Researcher: The target is the SMC hinge domain of structural maintenance of chromosomes protein 4 from Dictyostelium discoideum: SGIHGRLGDLGAIDQKYDVAISTAAFSQMDNIIVETTAAAEACVELLRKENLGRATFMILENLEYQRQNLGPVQTPNNTPRLFDLIKMKDEKKYATAFFTAVGHTLVADTLDEATKIA

The starting nanobody, numbered sequentially along its chain, is: EVQLVESGGGLVQPGRSLTLSCAASGFTISNDVMGWYRQAPGKQRELVALILGRITYYADSVKGRFTISRDNAKNSIYLQMNSLRPEDTALYYCAKIDIYNPELDPDDFDYWGQGTQVTVSS

Computed backbone of the complex, before any changes:
């Protein structure tokens, strides 16, 4: 059907980063990952027709431009990107979606956020 | 090939609870849109609950009383029905929802189970 599920269910990260990943990507972890615009539109129509509520989608075919950005980058003090720490259920399929969510987030930045919360 | 088998229906008193089960074969439910529908005598089949990924949606008439869930290890979905009312009396169907053709023929067994009867006697 071209529906893969919720972004937060398609990858895992070491639990010591749970607060960091939630802080960095809280708005996007509930996004529904779909292959095509057609799949997203069909889901929206189903939810609207049945008066069931809203969903936000990430459309994989529209995210392929991100693939050129996935490679290793130089970071300050070799600080890891949060993106690089995610163990994805299918890296080839979902990497662009996770990059959209956290591709520019460094672990040091998220630890600063988590320290403020604690 | 694709097969959905509902179970767990029965006769219950108002205010009681019942859990429906739907076992799927011929496909893996983890990535599919699945739902529970019901049809009372003389009425059109209506959507009761929908699960899309791990996100759940409910018809207004059952919000707060019914819970849909998915167990990927058992390739099954469930409907927990609490605080049952006489108006919940219906034949309950499990469905694999084709989002491109959501109005599939109810007699097409590739997308619907056979149904399980829930009767709430007043």
């Amino acid at each position: 059907s071209g529906i893969h599920g919720r972004l937060g269910d398609l990858g895992a990260i070491d639990q010591k980063y749970d607060v960091a990943i939630s802080t960095a990507a809280f708005s996007q972890m509930d996004n529904i990952i779909v292959e095509t615009t057609a799949a997203a539109e069909a889901c929206v129509e189903l939810l609207r027709k049945e008066n069931l509520g809203r969903a936000t989608f990430m459309i994989l075919e529209n995210l392929e431009y991100q693939r050129q950005n996935l490679g290793p980058v130089q970071t300050p003090n070799n600080t890891p990107r949060l993106f690089d720490l995610i163990k994805m259920k299918d890296e080839k399929k979902y990497a662009t979606a996770f990059f959209t969510a956290v591709g520019h987030t460094l672990v040091a930045d998220t630890l600063d956020e988590a320290t403020k919360i604690a | 090939e694709v097969q959905l088998v509902e179970s767990g229906g029965g006769l219950v008193q108002p205010g009681r609870s019942l859990t429906l089960s739907c076992a799927a074969s011929g496909f893996t439910i983890s990535n599919d849109v699945m739902g529970w529908y019901r049809q009372a005598p003389g009425k059109q089949r209506e959507l009761v609950a929908l699960i899309l990924g791990r996100i759940t949606y409910y018809a207004d008439s059952v919000k707060g009383r019914f819970t849909i869930s998915r167990d990927n290890a058992k390739n099954s979905i469930y409907l927990q029905m609490n605080s049952l009312r006489p108006e919940d009396t219906a034949l309950y169907y499990c469905a694999k929802i084709d989002i491109y053709n959501p109005e599939l023929d109810p007699d097409d067994f590739d997308y619907w189970g056979q149904g399980t009867q829930v009767t709430v006697s007043s």

Modeller: All structures and binding effects here are computed estimates that await experimental confirmation.

Researcher: After R54K in CDR2, does the binder bind more or less avidly?

Modeller: Less avidly, the prediction suggests, so the starting sequence remains the working design. The arginine forms a salt bridge with target D9. Lysine keeps the positive charge, but the variant cannot be placed reliably, leaving the cause unclear.

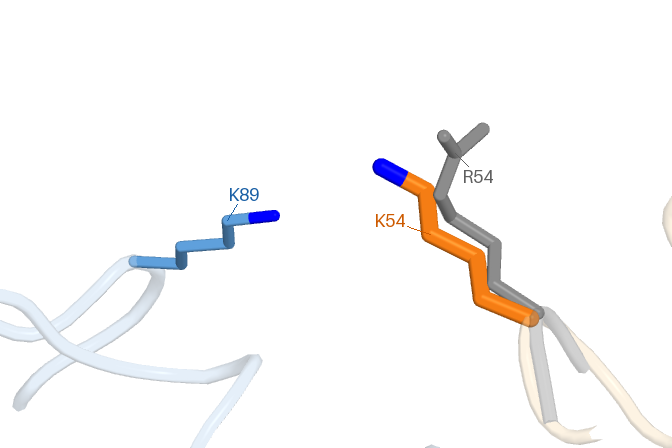
R54K near target K89, with the old binder overlaid on the new pose, the old side chain gray, the new orange and target residues blue. Only one of the repeated predictions is pictured each time, with dashes for its possible hydrogen bonds; only those that persist from model to model count as bonds in the text.

Researcher: How would you categorise Y57I in CDR2 with I99W and P102D in CDR3?

Modeller: Strongly affinity-reducing, as modelled. Binder Y57 rests on target L47 and L52, binder I99 nestles among target I3, A39, A42 and C43, and the proline is peripheral. Tryptophan may be too bulky there, but the new pose is uncertain and no mutation is isolated.

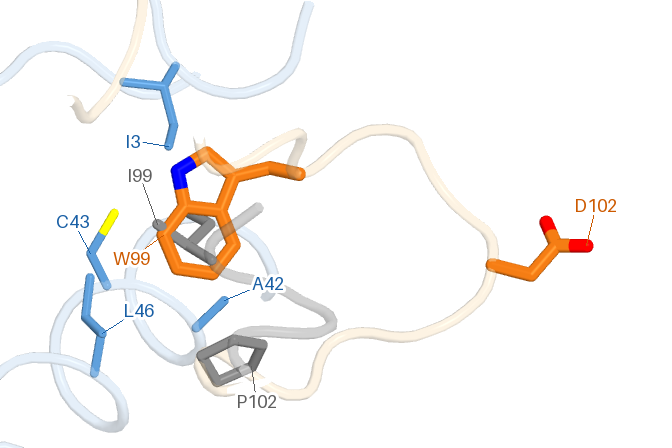
I99W and P102D with target I3, A42, C43 and L46, the old binder overlaid on the new pose.

Researcher: How does Y57N compare with the working design?

Modeller: It matches it closely in predicted affinity and is not adopted. Asparagine still touches target L52, but hydrogen-bonds to the target backbone at E50 instead of R54. The pose shifts, and gains such as binder V33 meeting target L46 may offset the lost packing.

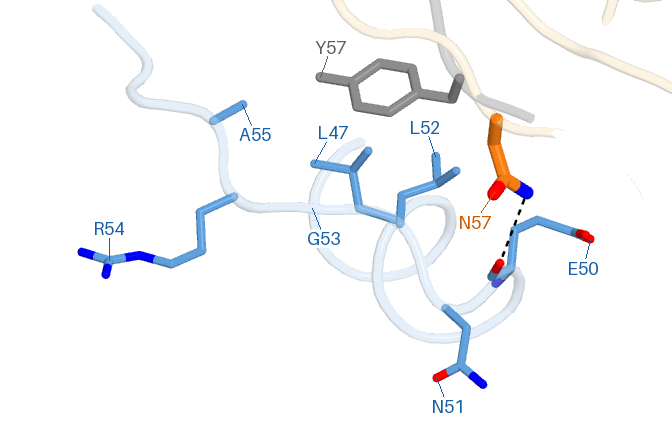
Y57N with target L47, E50, L52 and R54.

Researcher: Does a variant with N31Q in CDR1 and L52F and Y57M in CDR2 bind less or more avidly?

Modeller: Less avidly, by prediction. Binder N31 only skims the target, whereas binder L52 sits against target I32 and C43. Phenylalanine might crowd that spot, and methionine gives up an aromatic ring, but without a dependable pose these remain guesses.

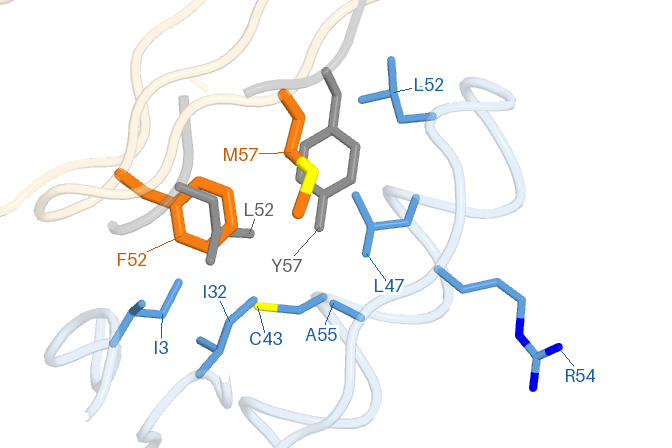
Y57M and L52F with target I32, C43, L47 and L52.

Researcher: How do V33I in CDR1 and L52I affect the bound state?

Modeller: It is predicted to be destabilised. Binder V33 grazes target I3 and L46. Both mutations stay hydrophobic, one adding a carbon and the other moving a branch, so shape may matter, although the new contacts are unresolved.

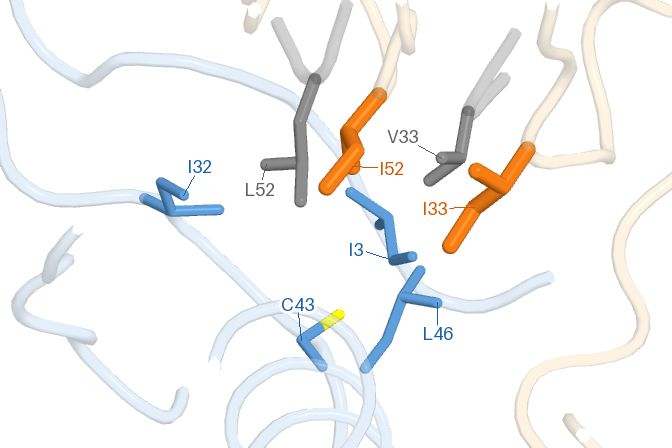
L52I and V33I with target I3, I32, C43 and L46.

Researcher: Would L50V and Y58I in CDR2, together with I99L, raise or lower binding?

Modeller: Lower it, the model suggests. Binder L50 lies against target L46 and L52, which the shorter valine might struggle to reach, while binder Y58 makes little contact. Leucine also reshapes position 99. With the pose uncertain, their effects cannot be separated.

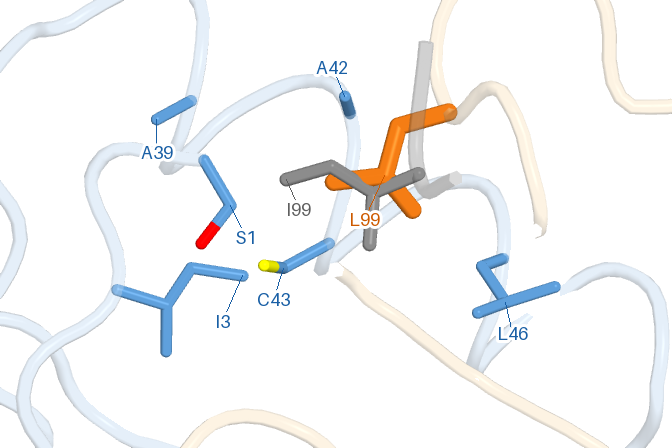
I99L with target I3, A39, A42 and C43.

Researcher: After V33Y and L50H, is binding more or less avid?

Modeller: Apparently neither; predicted binding looks unchanged, and the working design stays. Histidine loses the leucine's hydrophobic contacts, and tyrosine just brushes target N62. The binder adopts a different pose, so this says little about what the original site tolerates.

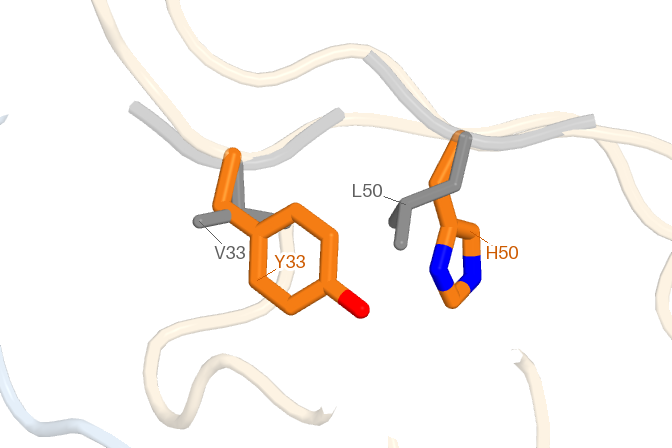
L50H and V33Y, with the old binder overlaid on the new pose and no target residue close enough to draw.

Researcher: How would you categorise N31D alone?

Modeller: Affinity-neutral in the prediction, so it is set aside. The asparagine lightly touches target S1, I3 and H4. Aspartate adds a negative charge at similar size, which this edge may tolerate, though no reliable pose emerges.

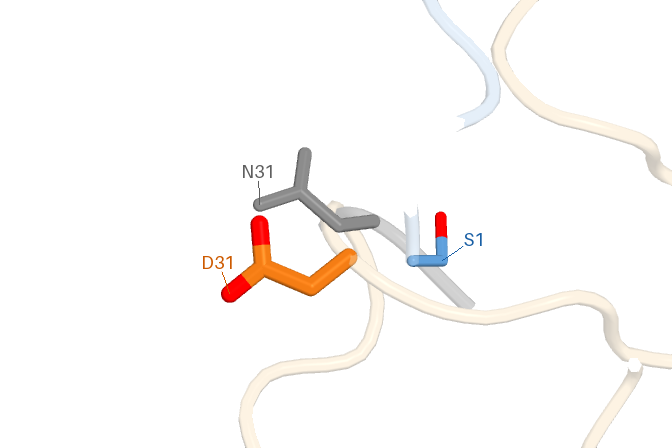
N31D near target S1, the old binder overlaid on the new pose.

Researcher: How does Y100M with P102Y, both in CDR3, compare with the working design?

Modeller: It falls short in computed affinity. Binder Y100 covers A38, A39 and A42 on a target helix and hydrogen-bonds to the backbone of target S1. Small alanines plausibly suit a flat ring, but replacing proline could also loosen the loop, and the variant's placement is doubtful.

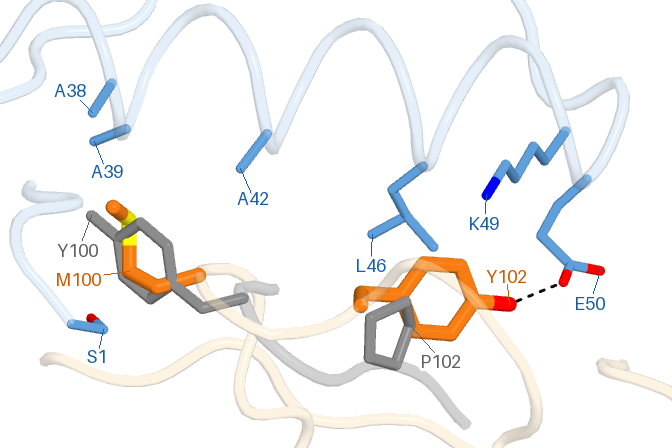
Y100M and P102Y with target A38, A39, A42, L46 and K49.

Researcher: Does N31D paired with D110N in CDR3 bind less or more avidly?

Modeller: About equally avidly, as modelled, and the pair is not kept. Binder D110 has no lasting target contact and binder N31 is marginal, which may explain the indifference. The new contacts are uncertain.

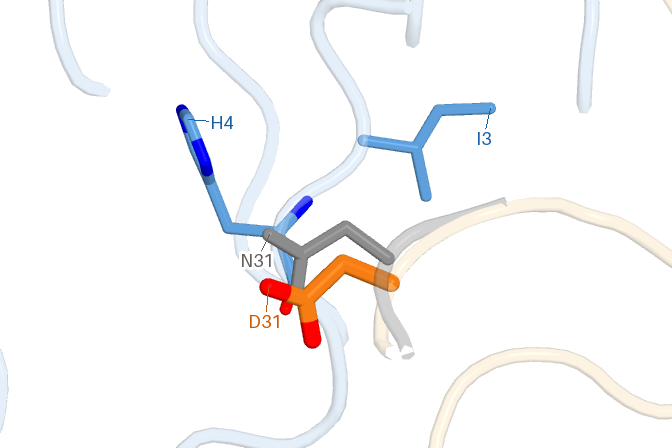
N31D with target I3 and H4.

Researcher: What do A59F in CDR2 and Y100L do to the bound state?

Modeller: They are predicted to destabilise it. Binder A59 scarcely reaches target L52, and phenylalanine adds considerable bulk. Losing the ring over the target's alanines again accompanies a setback, but neither an isolated mutation nor a trustworthy pose confirms that cause.

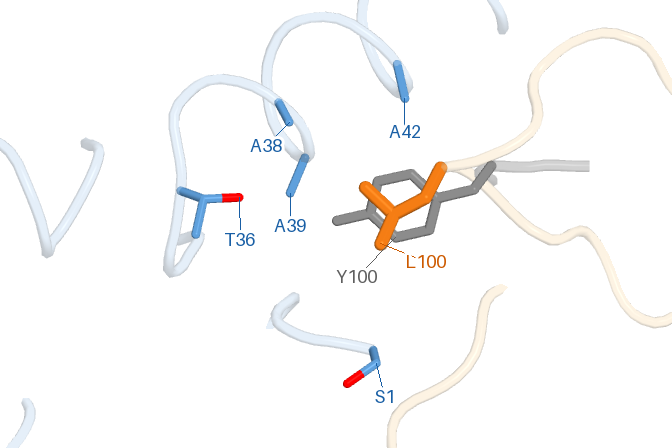
Y100L with target S1, A38, A39 and A42.

Researcher: Would N31Y and D32I in CDR1, with L52I, raise or lower binding?

Modeller: Neither is expected, so the working design stands. The new tyrosine lies along target I3, H4 and G5, while binder position 32 loses its faint touch on target S1. Binder I52 keeps target I32 and trades target C43 for L47. CDR3 gains contacts, but binder R54 stops packing against target D9, so the changes may cancel.

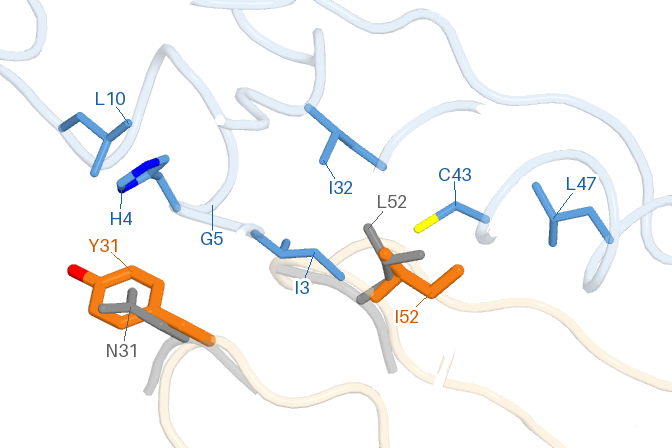
L52I and N31Y with target I3, H4, G5, I32, C43 and L47.

Researcher: After D32E and Y57F, does the binder bind more or less avidly?

Modeller: More avidly, it seems from the prediction, and this becomes the working design. Phenylalanine gives up the hydrogen bond to the backbone of target R54, keeps target L47 and L52, and adds target A55. A nonpolar ring may suit this hydrophobic patch. Binder E32 makes no stable contact, though it could still contribute.

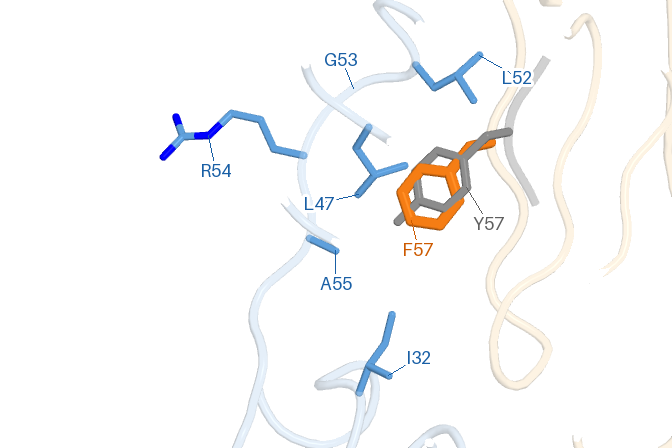
Y57F with target L47, L52, R54 and A55.

Researcher: How would you categorise N31D combined with R54E and I55T in CDR2?

Modeller: Affinity-enhancing, as computed, and all are carried forward. Binder D31 gains a backbone hydrogen bond to target S1. Glutamate loses the salt bridge to target D9 and merely grazes target G5. The smaller threonine leaves target R6 and D30 but retains target I32. Meanwhile binder L52 reaches target I3, and binder F57 reaches target I32. Better hydrophobic seating may outweigh the lost bridge, but no single mutation can take the credit.

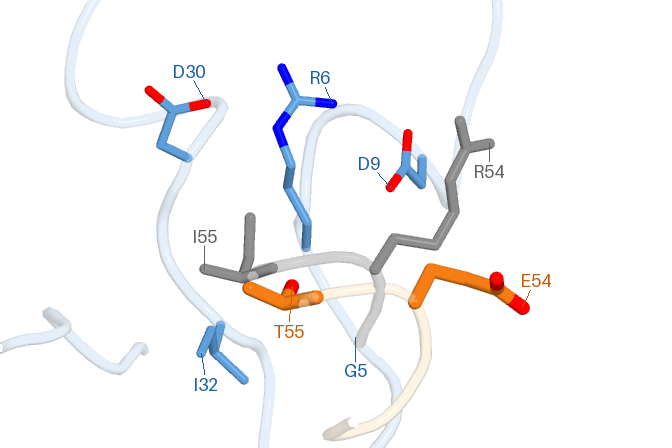
I55T and R54E with target G5, R6, D9, D30 and I32.

Researcher: How does E103S in CDR3 compare with this working design?

Modeller: It is a close match in predicted affinity and is not retained. The glutamate only brushes target K49 here, whereas serine hydrogen-bonds to it. Gains around target S1 and I3 come with losses elsewhere, including the bond from binder D31, perhaps evening things out.

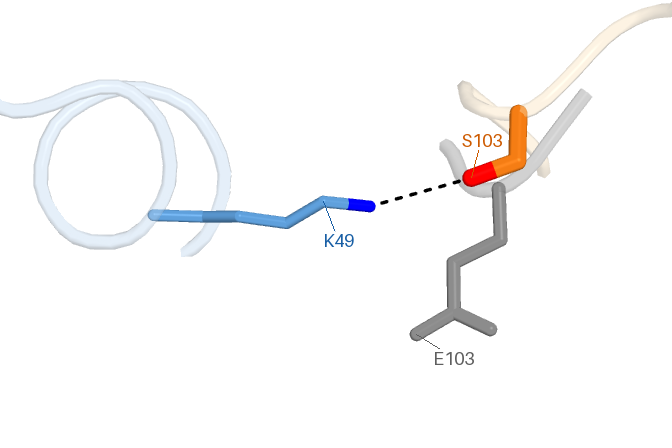
E103S with target K49.

Researcher: With G53S in CDR2, E54H and E103W, is binding less or more avid?

Modeller: About equally avid in the model, so nothing is adopted. Serine stays peripheral like the glycine, histidine meets target D9, and tryptophan lies against target K49 and E50. Binder D31 and Y100 lose hydrogen bonds to target S1, possibly offsetting the added packing.

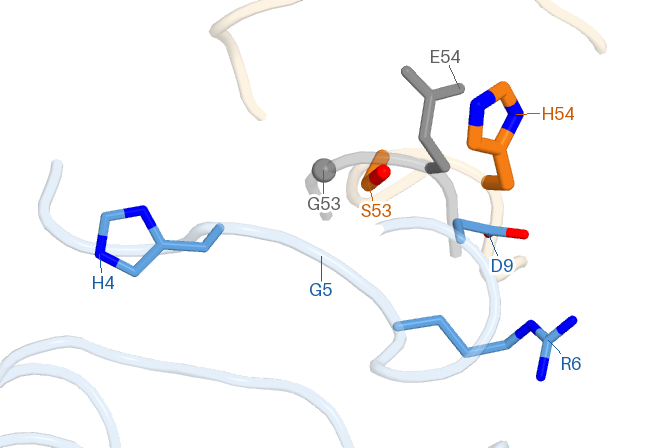
G53S and E54H with target H4, G5, R6 and D9.

Researcher: How does T56G in CDR2 affect the bound state?

Modeller: It is predicted to be stabilised, and T56G joins the working design. Neither residue touches the target consistently, so direct contacts do not explain it. Glycine's backbone freedom may let the loop resettle: binder L52 gains target F57, although binder F57 leaves target I32 and binder Y100 loses its bond to target S1.

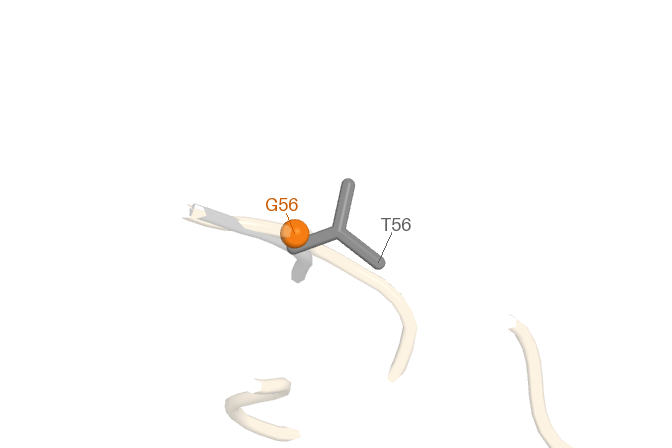
T56G, with no target residue close enough to draw.

Researcher: On this background, would E103S raise or lower binding?

Modeller: Neither, according to the prediction, and glutamate stays. It now forms a salt bridge with target K49, whereas serine makes no lasting contact. New hydrogen bonds, from binder Y58 to target L52 through their backbones and from binder D60 to target N51, may compensate.

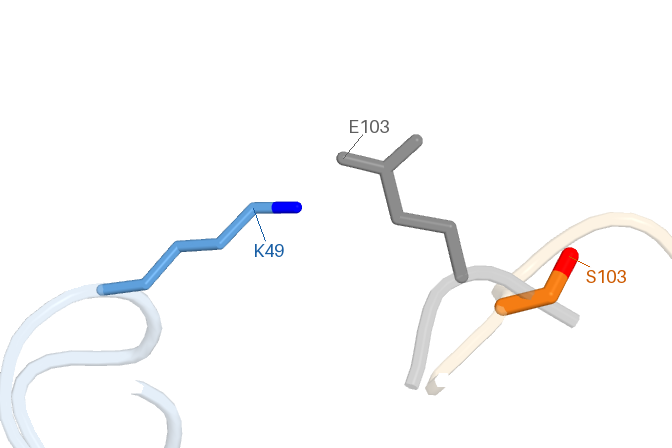
E103S beside target K49.

Researcher: After V33H and A59H, does the binder bind more or less avidly?

Modeller: Less avidly, as modelled, so both are dropped. Binder H33 engages target I3 and the S1 backbone, where valine made only light contact, while binder position 59 stays marginal. Binder L52 loses target C43 and F57, and binder D31 loses its bond to target S1. Similar losses accompany neutral variants, so the contacts do not fully explain this.

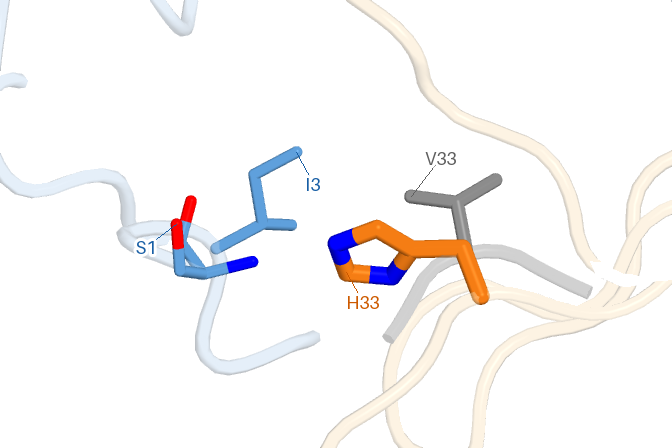
V33H with target S1 and I3.

Researcher: Which design is best overall?

Modeller: The one carrying N31D, D32E, R54E, I55T, T56G and Y57F. It is predicted to bind far better than the start, with moderate confidence in its interface: EVQLVESGGGLVQPGRSLTLSCAASGFTISDEVMGWYRQAPGKQRELVALILGETGFYADSVKGRFTISRDNAKNSIYLQMNSLRPEDTALYYCAKIDIYNPELDPDDFDYWGQGTQVTVSS

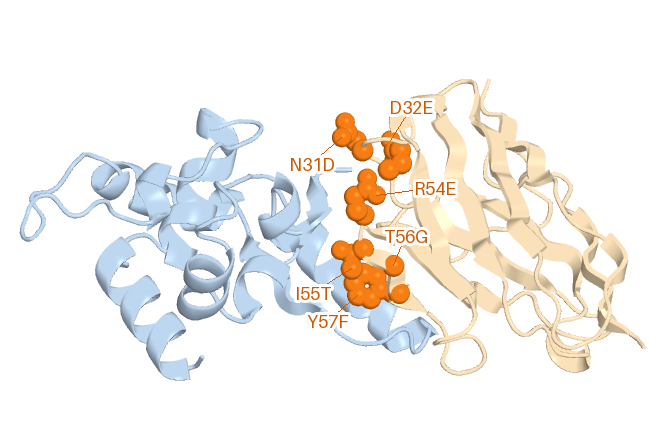
The final complex, with the target pale blue, the binder pale orange and side chains that differ from the start as orange spheres.

Researcher: What does this target want from a binder?

Modeller: The predictions favour a well-fitted hydrophobic centre. Binder framework L47 meets target E50 and L52, binder L50 covers target L46 and L52, and binder L52 sits against target I3, C43 and F57. Phenylalanine at binder position 57 appears to suit target L47 and A55. In CDR3, they favour keeping isoleucine at 99 and tyrosine at 100 over the target's helical alanines, since every variant replacing either fares worse, though always alongside other mutations.

Around that centre, they favour glycine at binder position 56, the only gain traced to a single mutation, and binder D31, E32, E54 and T55 as parts of combinations. Salt bridges to target D9 and K49 look dispensable. The predictions discourage assuming that a conservative swap such as R54K is harmless, or adding contacts at the rim while disturbing the central packing.